# Side-chain changes in a nanobody against a plant RRM domain

The binder covers a surface of loops and helices on the RRM domain of Arabidopsis thaliana polypyrimidine tract-binding protein homolog 3. This surface combines exposed tyrosines, aliphatic side chains and a few polar groups. All structures and binding effects described here come from computational prediction, not from experiment.

Target sequence: NRILLVTIHHMLYPITVDVLHQVFSPYGFVEKLVTFQKSAGFQALIQYQVQQCAASARTALQGRNIYDGCCQLDIQFSNLEELQVNYNND

Starting nanobody (VHH): QVQLAESGGGLVQPGGSLRLSCSASGGTFSINIMGWYRQAPGKQRELVASIIDLERTFTNYADSVKGRFTISRDNVEKRVYLEMNNLKPEDTAVYYCNAMRPFTEYWGQGTQVTVSS

Backbone model:
């Protein structure tokens, strides 16, 4: 609930961890941020300190383009409780 | 707030060359995505070239200018350049310098480039 799964659509430019911090930090303290490059798209998991901040970020940012015509944010809540080294081998 | 000022436009014959320059002030130039756009009369503004100075430099060019135009930037002098070679009448337009930050973009006032015999 305090972790967001962010998918970025329509990328014309690479989006860095630093840019993601700039985008998400106004809504609360970002404890952890992990990025994934997939063939179909770019994704990130973003952990806030509290759920309220994650909810505020999603409300403010959902559907917005980071840059004009580019990099549209698609934000979902993650089922994860904590970002960490994968302890689950299911 | 970032302020952008273009220079280097003018009248040139087909096949000629121009070098556009854009100075940036008051900003975090080295992190921004910088670019050149152009707008011909009666047409929409279009991307010409863009440059990102991250861990390494990335550039993008419109298909119509590839091989003829080169974008570069000088983070020390806070300038971005567009070298335009083998100019064609179709390149006639007002050229705008652009800088982008998340959710914010800045535009220069434009410089006219006219390619005419």
């Amino acid at each position: 609930n305090r972790i967001l799964l962010v998918t970025i659509h329509h990328m014309l430019y690479p989006i860095t961890v630093d840019v993601l911090h700039q985008v998400f930090s106004p809504y609360g303290f970002v404890e952890k941020l992990v990025t994934f490059q997939k063939s179909a798209g770019f994704q990130a998991l973003i952990q806030y300190q509290v759920q309220q901040c994650a909810a505020s970020a999603r409300t403010a940012l959902q559907g917005r383009n980071i840059y004009d015509g580019c990099c549209q944010l698609d934000i979902q809540f993650s089922n994860l409780e904590e970002l960490q080294v994968n302890y689950n081998n299911d | 707030q970032v302020q952008l000022a273009e220079s280097g436009g003018g009248l040139v014959q087909p096949g000629g060359s121009l070098r556009l320059s854009c100075s940036a002030s008051g900003g975090t130039f080295s992190i921004n995505i910088m670019g050149w756009y152009r707008q011909a009369p009666g047409k929409q503004r279009e991307l010409v070239a863009s440059i990102i100075d991250l861990e390494r430099t990335f550039t993008n060019y419109a298909d119509s200018v590839k091989g003829r135009f080169t974008i570069s930037r000088d983070n020390v002098e806070k300038r971005v350049y567009l070298e335009m070679n083998n100019l064609k009448p179709e390149d006639t337009a007002v050229y705008y310098c652009n800088a982008m930050r998340p959710f914010t973009e800045y535009w220069g006032q434009g410089t006219q480039v006219t390619v005419s015999s």

Numbering is sequential along each chain, with no antibody scheme. Each trial changes the template, the best design so far, and is compared with it. Target residues are marked as such, and all others belong to the binder.

## Trial 1: F58Y and M100K

F58 in CDR2 rests on target P14, and M100 in CDR3 lies against target Y13 and Y67. The F58Y/M100K variant's predicted affinity stays about level with the template's, and the template is kept. Y58 has no steady contact, while K100 keeps only target Y67. These contacts may be dispensable here, or the changes may offset each other.

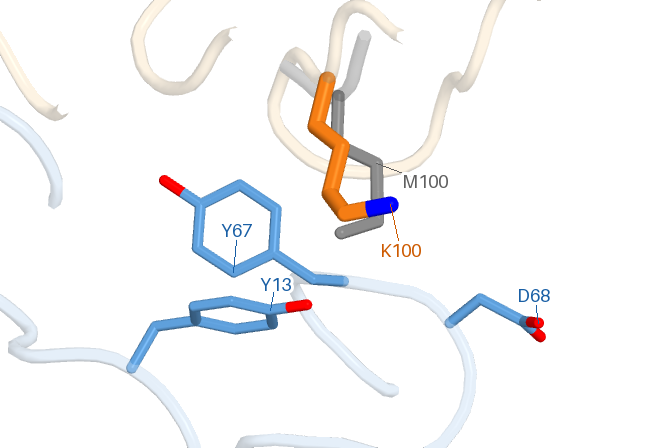
M100K beside target Y13, Y67 and D68, with the old side chain gray, the new one orange and target residues blue. Each close-up shows one of several predicted models, with close polar atoms joined by dashes; the text counts only contacts that most of the models share.

## Trial 2: T57I and R101L

T57 in CDR2 has no steady contact, and R101 in CDR3 grazes target I66 and Y67. With T57I and R101L, predicted binding gets worse, and both are dropped. Neither new side chain adds contact. Elsewhere, F29 reaches target Q22 and L54 reaches target P14, while M100 leaves target Y13. These mixed shifts offer no clear explanation.

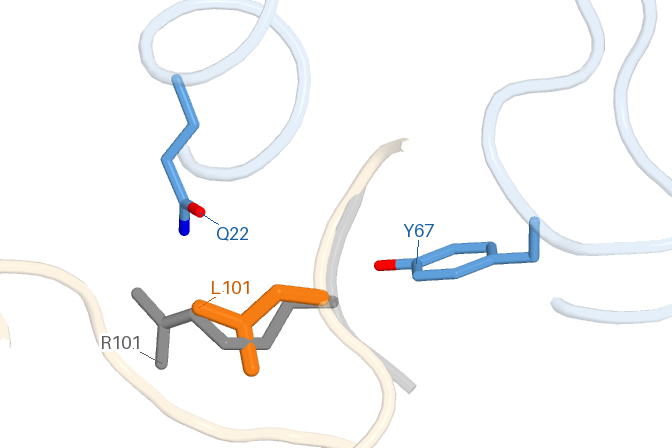
R101L with target Q22 and Y67.

## Trial 3: L54D and M100K

L54 in CDR2 sits against target T16, and M100 against target Y13 and Y67. Predicted affinity with L54D and M100K is improved, and this variant becomes the template. D54 hydrogen-bonds to target T16, despite the like charge of target D18 nearby, and K100 rests on target Y67. N32 also gains target V19, and P102 gains target Q22. Aspartate may suit the threonine hydroxyl better than leucine does, but neither change is tested alone.

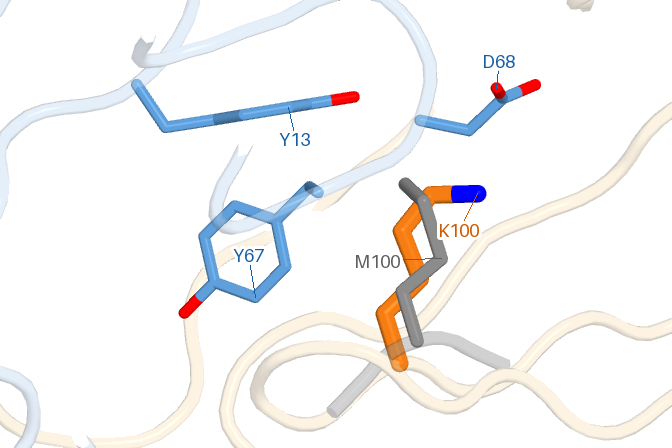
M100K with target Y13, Y67 and D68.

## Trial 4: F58N and K100S

In the new template, F58 covers target Y13 and P14, and K100 meets target Y67. The F58N/K100S variant's computed affinity sinks below the template's, so it is set aside. S100 still touches the tyrosine, but N58 only brushes target P14. A small amide probably cannot replace the broad nonpolar face of phenylalanine, though the shorter residue at 100 may also contribute.

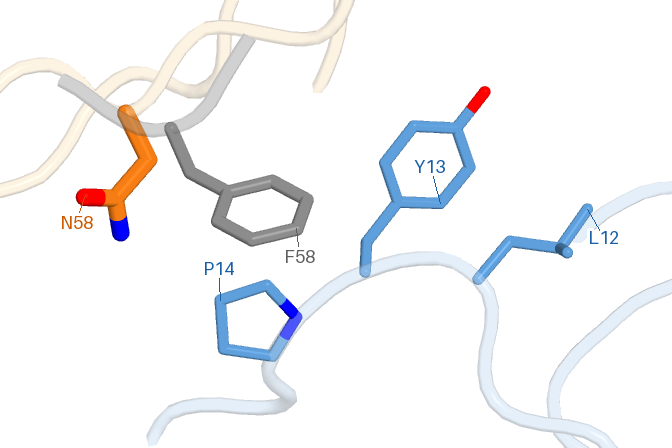
F58N with target L12, Y13 and P14.

## Trial 5: E55G and T57I

Both positions lie in CDR2, where E55 skims target T16 and T57 has no steady partner. With E55G and T57I, modelled binding gets better, and both are carried forward. G55 makes no steady contact, but I57 settles on target P14. I31 in CDR1 now engages target V19 and Q22, and K100 reaches target Y13, while N32 leaves target V19 and I52 leaves target Y13.

I57 made no such contact in trial 2, so its effect seems to depend on its surroundings. Glycine may let the loop adjust and bring isoleucine onto the proline ring.

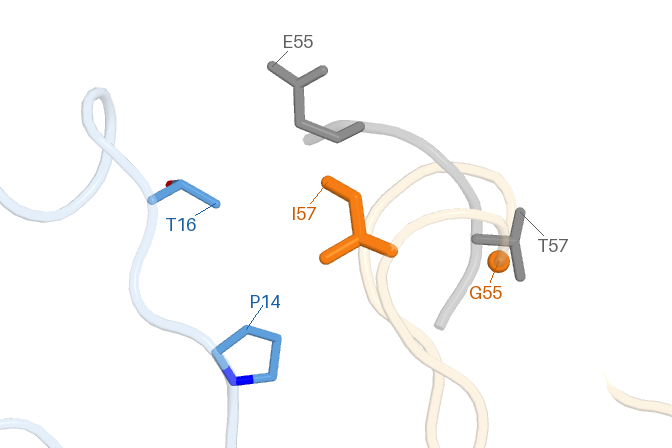
T57I and E55G with target P14 and T16, the old binder laid onto the new pose.

## Trial 6: I31T and K100Y

I31 lies against target V19 and Q22, and K100 spans target Y13 and Y67. Predicted affinity with I31T and K100Y is severely compromised, and the template stands. T31 barely reaches target Q22, and Y100 retains only target Y67. Threonine offers less nonpolar surface than isoleucine, and a rigid ring may fit the tyrosine pair less well than a flexible lysine.

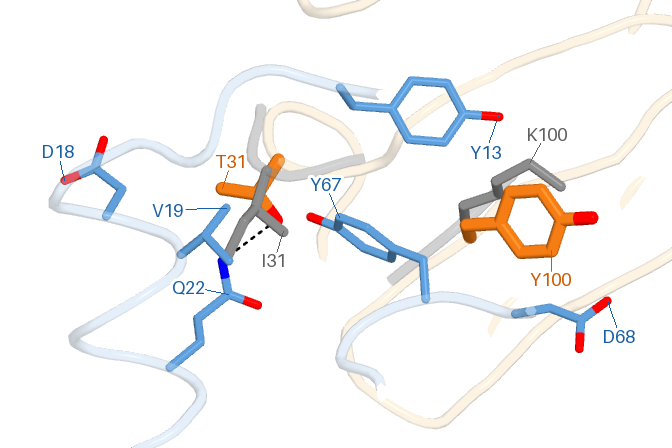
K100Y and I31T with target Y13, D18, V19, Q22, Y67 and D68.

## Trial 7: I57Y and F103N

I57 touches target P14. F103 in CDR3 nestles among target V23, L61, R64, N65 and I66, and forms a backbone hydrogen bond with the last. The I57Y/F103N variant's expected affinity falls far below the template's, and it is discarded. N103 keeps the hydrogen bond but loses the packing, Y57 has no steady contact, and I31 leaves target V19. Emptying a largely hydrophobic pocket is a plausible cost, although the losses cannot be separated.

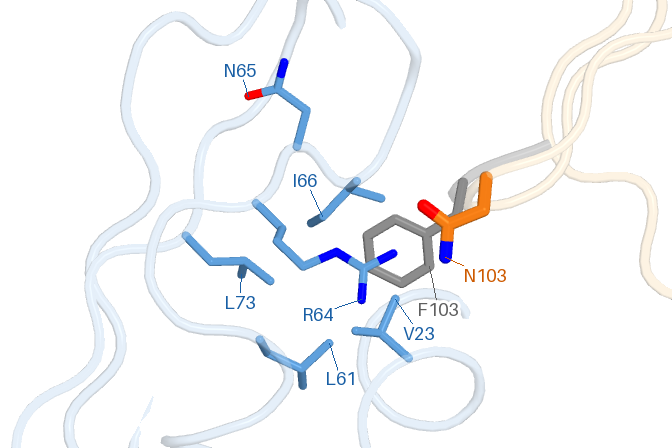
F103N with target V23, L61, R64, N65, I66 and L73.

## Trial 8: I33Y and I52W

I33 in CDR1 contacts target Y13 and Y67, and I52 in CDR2 contacts target P14. With I33Y and I52W, predicted binding gets much worse, and neither is kept. Y33 hydrogen-bonds to target Y13, and W52 reaches target T16, V19 and Y67. However, I31 loses target V19 and Q22, and K100 loses target Y13. The larger rings may displace the neighbouring loops.

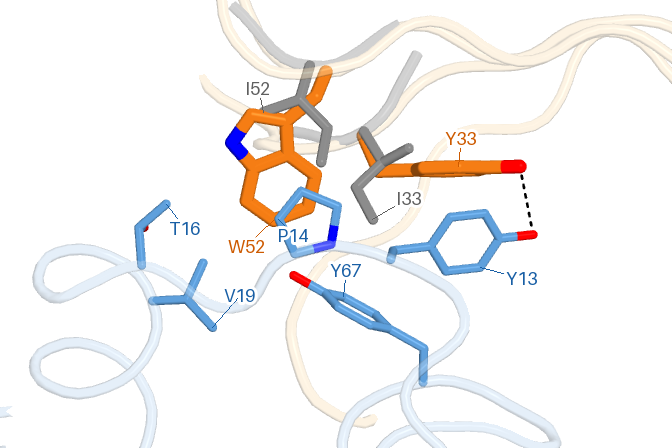
I52W and I33Y with target Y13, P14, T16, V19 and Y67.

## Trial 9: I33Q and P102I

I33 meets target Y13 and Y67, while P102 in CDR3 sits against target V23 and I66. Computed affinity with I33Q and P102I is heavily compromised, and the template remains. The prediction yields no reliable binding arrangement, so contacts cannot explain the result. Added polarity at 33 and the loss of proline's backbone constraint are both possible causes.

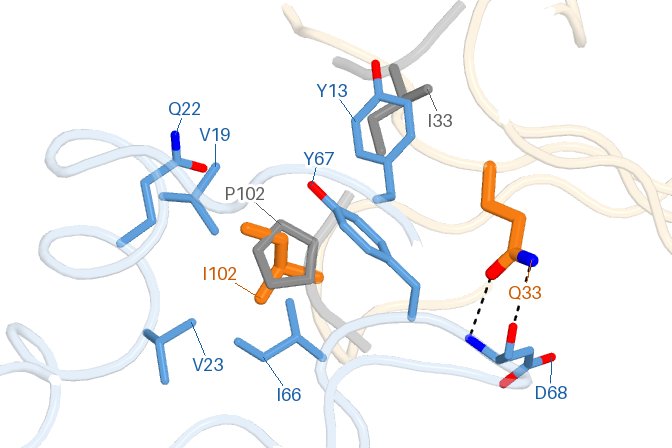
P102I and I33Q with target Y13, V19, Q22, V23, I66, Y67 and D68.

## Trial 10: I52M and D54L

I52 rests on target P14, and D54 has no steady contact in the current template. The I52M/D54L variant's predicted affinity drops far below the template's, and it is not retained. M52 touches target Y13 and P14, and L54 regains target T16. Meanwhile, I31 loses target V19 and Q22, and F58 loses target Y13. The new CDR2 contacts appear to come at the expense of the wider fit.

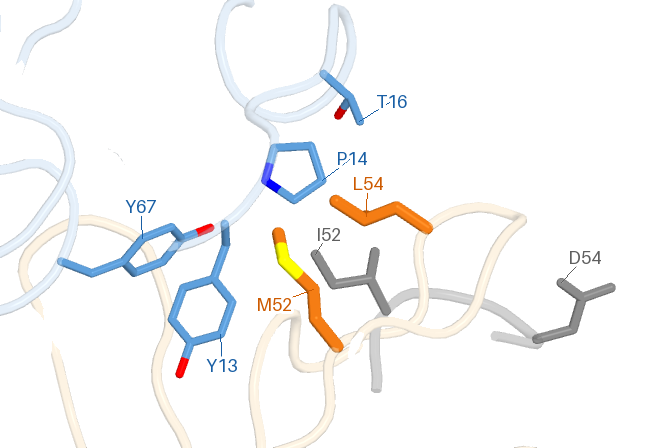
I52M and D54L with target Y13, P14, T16 and Y67.

## Trial 11: I33Y and S50I

I33 lies against target Y13 and Y67, and S50 in CDR2 grazes target Y13. With I33Y and S50I, modelled binding gets worse, and the template is unchanged. Y33 keeps both tyrosines, adds target V19 and hydrogen-bonds to the backbone of target P14, while I50 presses on target Y13. As in trial 8, I31 loses its partners, which suggests that bulk at 33 competes with it.

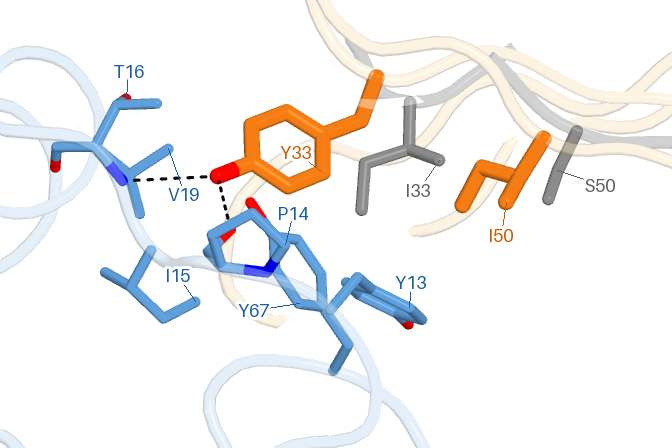
I33Y and S50I with target Y13, P14, I15, T16, V19 and Y67.

## Trial 12: F58Y and P102L

F58 covers target Y13 and P14, and P102 contacts target V23 and I66. Expected affinity with F58Y and P102L is compromised, and both are dropped. Y58 preserves the old contacts, whereas L102 trades target I66 for target Q22 and Y67. N32 gains a hydrogen bond to target Y67, but I31 disengages and F103 leaves target V23. Leucine may unsettle the turn that seats F103.

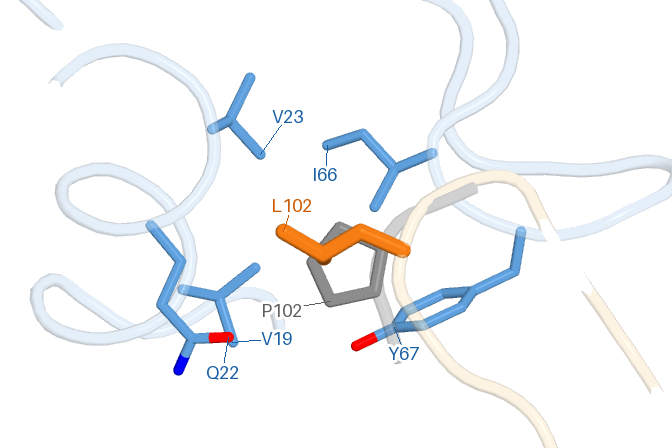
P102L with target V19, Q22, V23, I66 and Y67.

## Trial 13: R101F and P102L

R101 skims target Q22, I66 and Y67, next to the contact of P102 with target V23 and I66. The R101F/P102L variant's computed affinity sinks far below the template's, and it is set aside. F101 remains peripheral, and L102 again shifts from target I66 to target Q22 and Y67. E105 meets target D68, and I31 loses target Q22. Pressing these acidic residues together may add to the cost of losing proline.

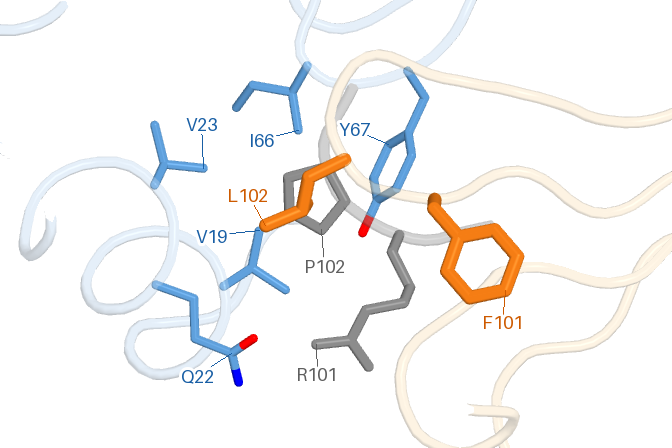
P102L and R101F with target V19, Q22, V23, I66 and Y67.

## Trial 14: I31L and S50K

I31 engages target V19 and Q22, and S50 lightly touches target Y13. With I31L and S50K, predicted binding gets much worse, and the template stands. L31 has no steady contact, and K50 still only grazes the tyrosine. Isoleucine's branching may matter as much as its hydrophobicity, or lysine at the edge of the interface may disturb the fit.

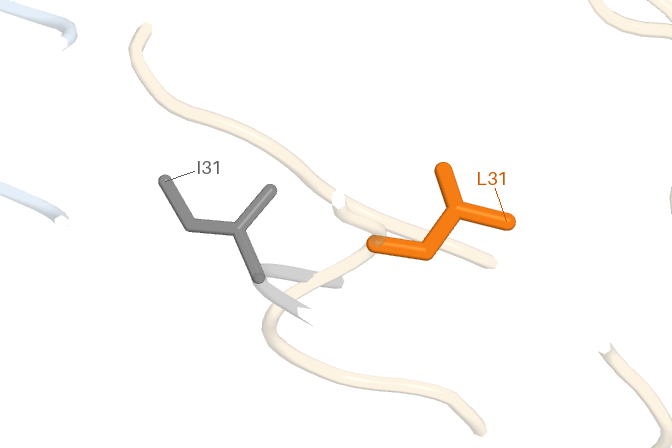
I31L, with the old binder laid onto the new pose and no target residue close enough to be drawn.

## Trial 15: K100Q and F103T

K100 spans target Y13 and Y67, and F103 fills the pocket around target V23, L61 and I66. Modelled affinity with K100Q and F103T is severely compromised, and neither is kept. Q100 retains target Y67 and hydrogen-bonds to the backbone of target D68. T103, like N103, keeps only the backbone bond to target I66. Both results suggest that this bond cannot make up for an unfilled pocket.

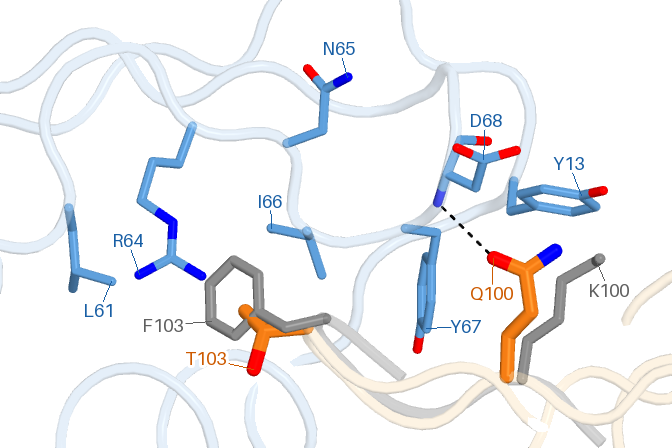
F103T and K100Q with target Y13, L61, R64, N65, I66, Y67 and D68.

## Trial 16: K100G and R101G

K100 lies against target Y13 and Y67, while R101 makes only glancing contacts. The K100G/R101G variant's predicted affinity falls far below the template's, and it is discarded. Both glycines merely brush the target, and F58 loses target P14, although I31 gains a backbone hydrogen bond to target Y67. Adjacent glycines remove packing surface and positive charge, and probably loosen CDR3.

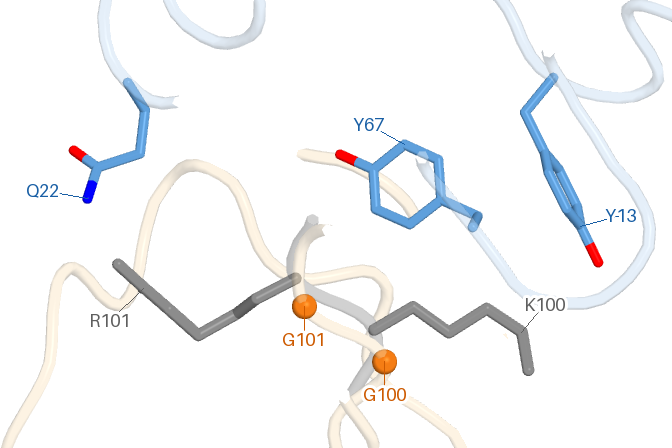
K100G and R101G with target Y13, Q22 and Y67.

## Trial 17: I31K and S50R

I31 rests against target V19 and Q22, and S50 skims target Y13. With I31K and S50R, computed binding gets much worse, and the template is retained. K31 only grazes target D18 and Q22. R50 and I52 now lie against target Y13, while K100 loses it. Lysine probably suits the nonpolar valine poorly, and arginine may crowd the tyrosine.

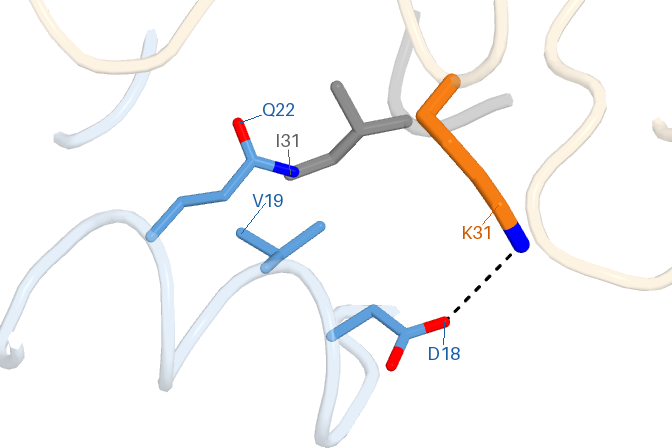
I31K with target D18, V19 and Q22.

## The final design

The best design overall comes from trial 5 and carries L54D, E55G, T57I and M100K. Its interface is predicted with confidence, and its predicted binding is far better than that of the starting nanobody.

Final sequence: QVQLAESGGGLVQPGGSLRLSCSASGGTFSINIMGWYRQAPGKQRELVASIIDDGRIFTNYADSVKGRFTISRDNVEKRVYLEMNNLKPEDTAVYYCNAKRPFTEYWGQGTQVTVSS

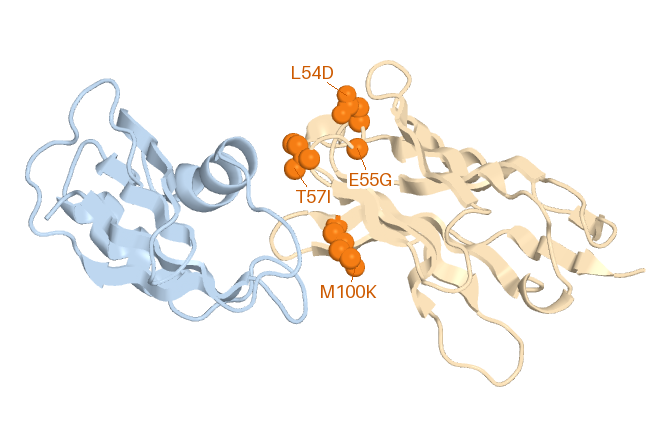
The final complex, with the target pale blue, the binder pale orange and side chains that differ from the start as orange spheres.

## What the target wants from a binder

The predictions favor closely fitted, mostly nonpolar side chains, though the paired changes make each preference an inference. In CDR3, they favor a large hydrophobic ring, F103, in the pocket around target V23, L61 and I66, with P102 beside it. Target Y13 and Y67 suit a compact I33 and a long, flexible K100. Target P14 suits the nonpolar cluster of I52, I57 and F58, supported by D54 and G55, and target V19 and Q22 suit the branched I31.

The predictions disfavor small polar residues at 103, replacing P102 or I31, added bulk at 33, 50 or 52, and paired glycines at 100 and 101. New hydrogen bonds or contacts generally bring no predicted gain when existing packing, particularly that of I31, is lost alongside them.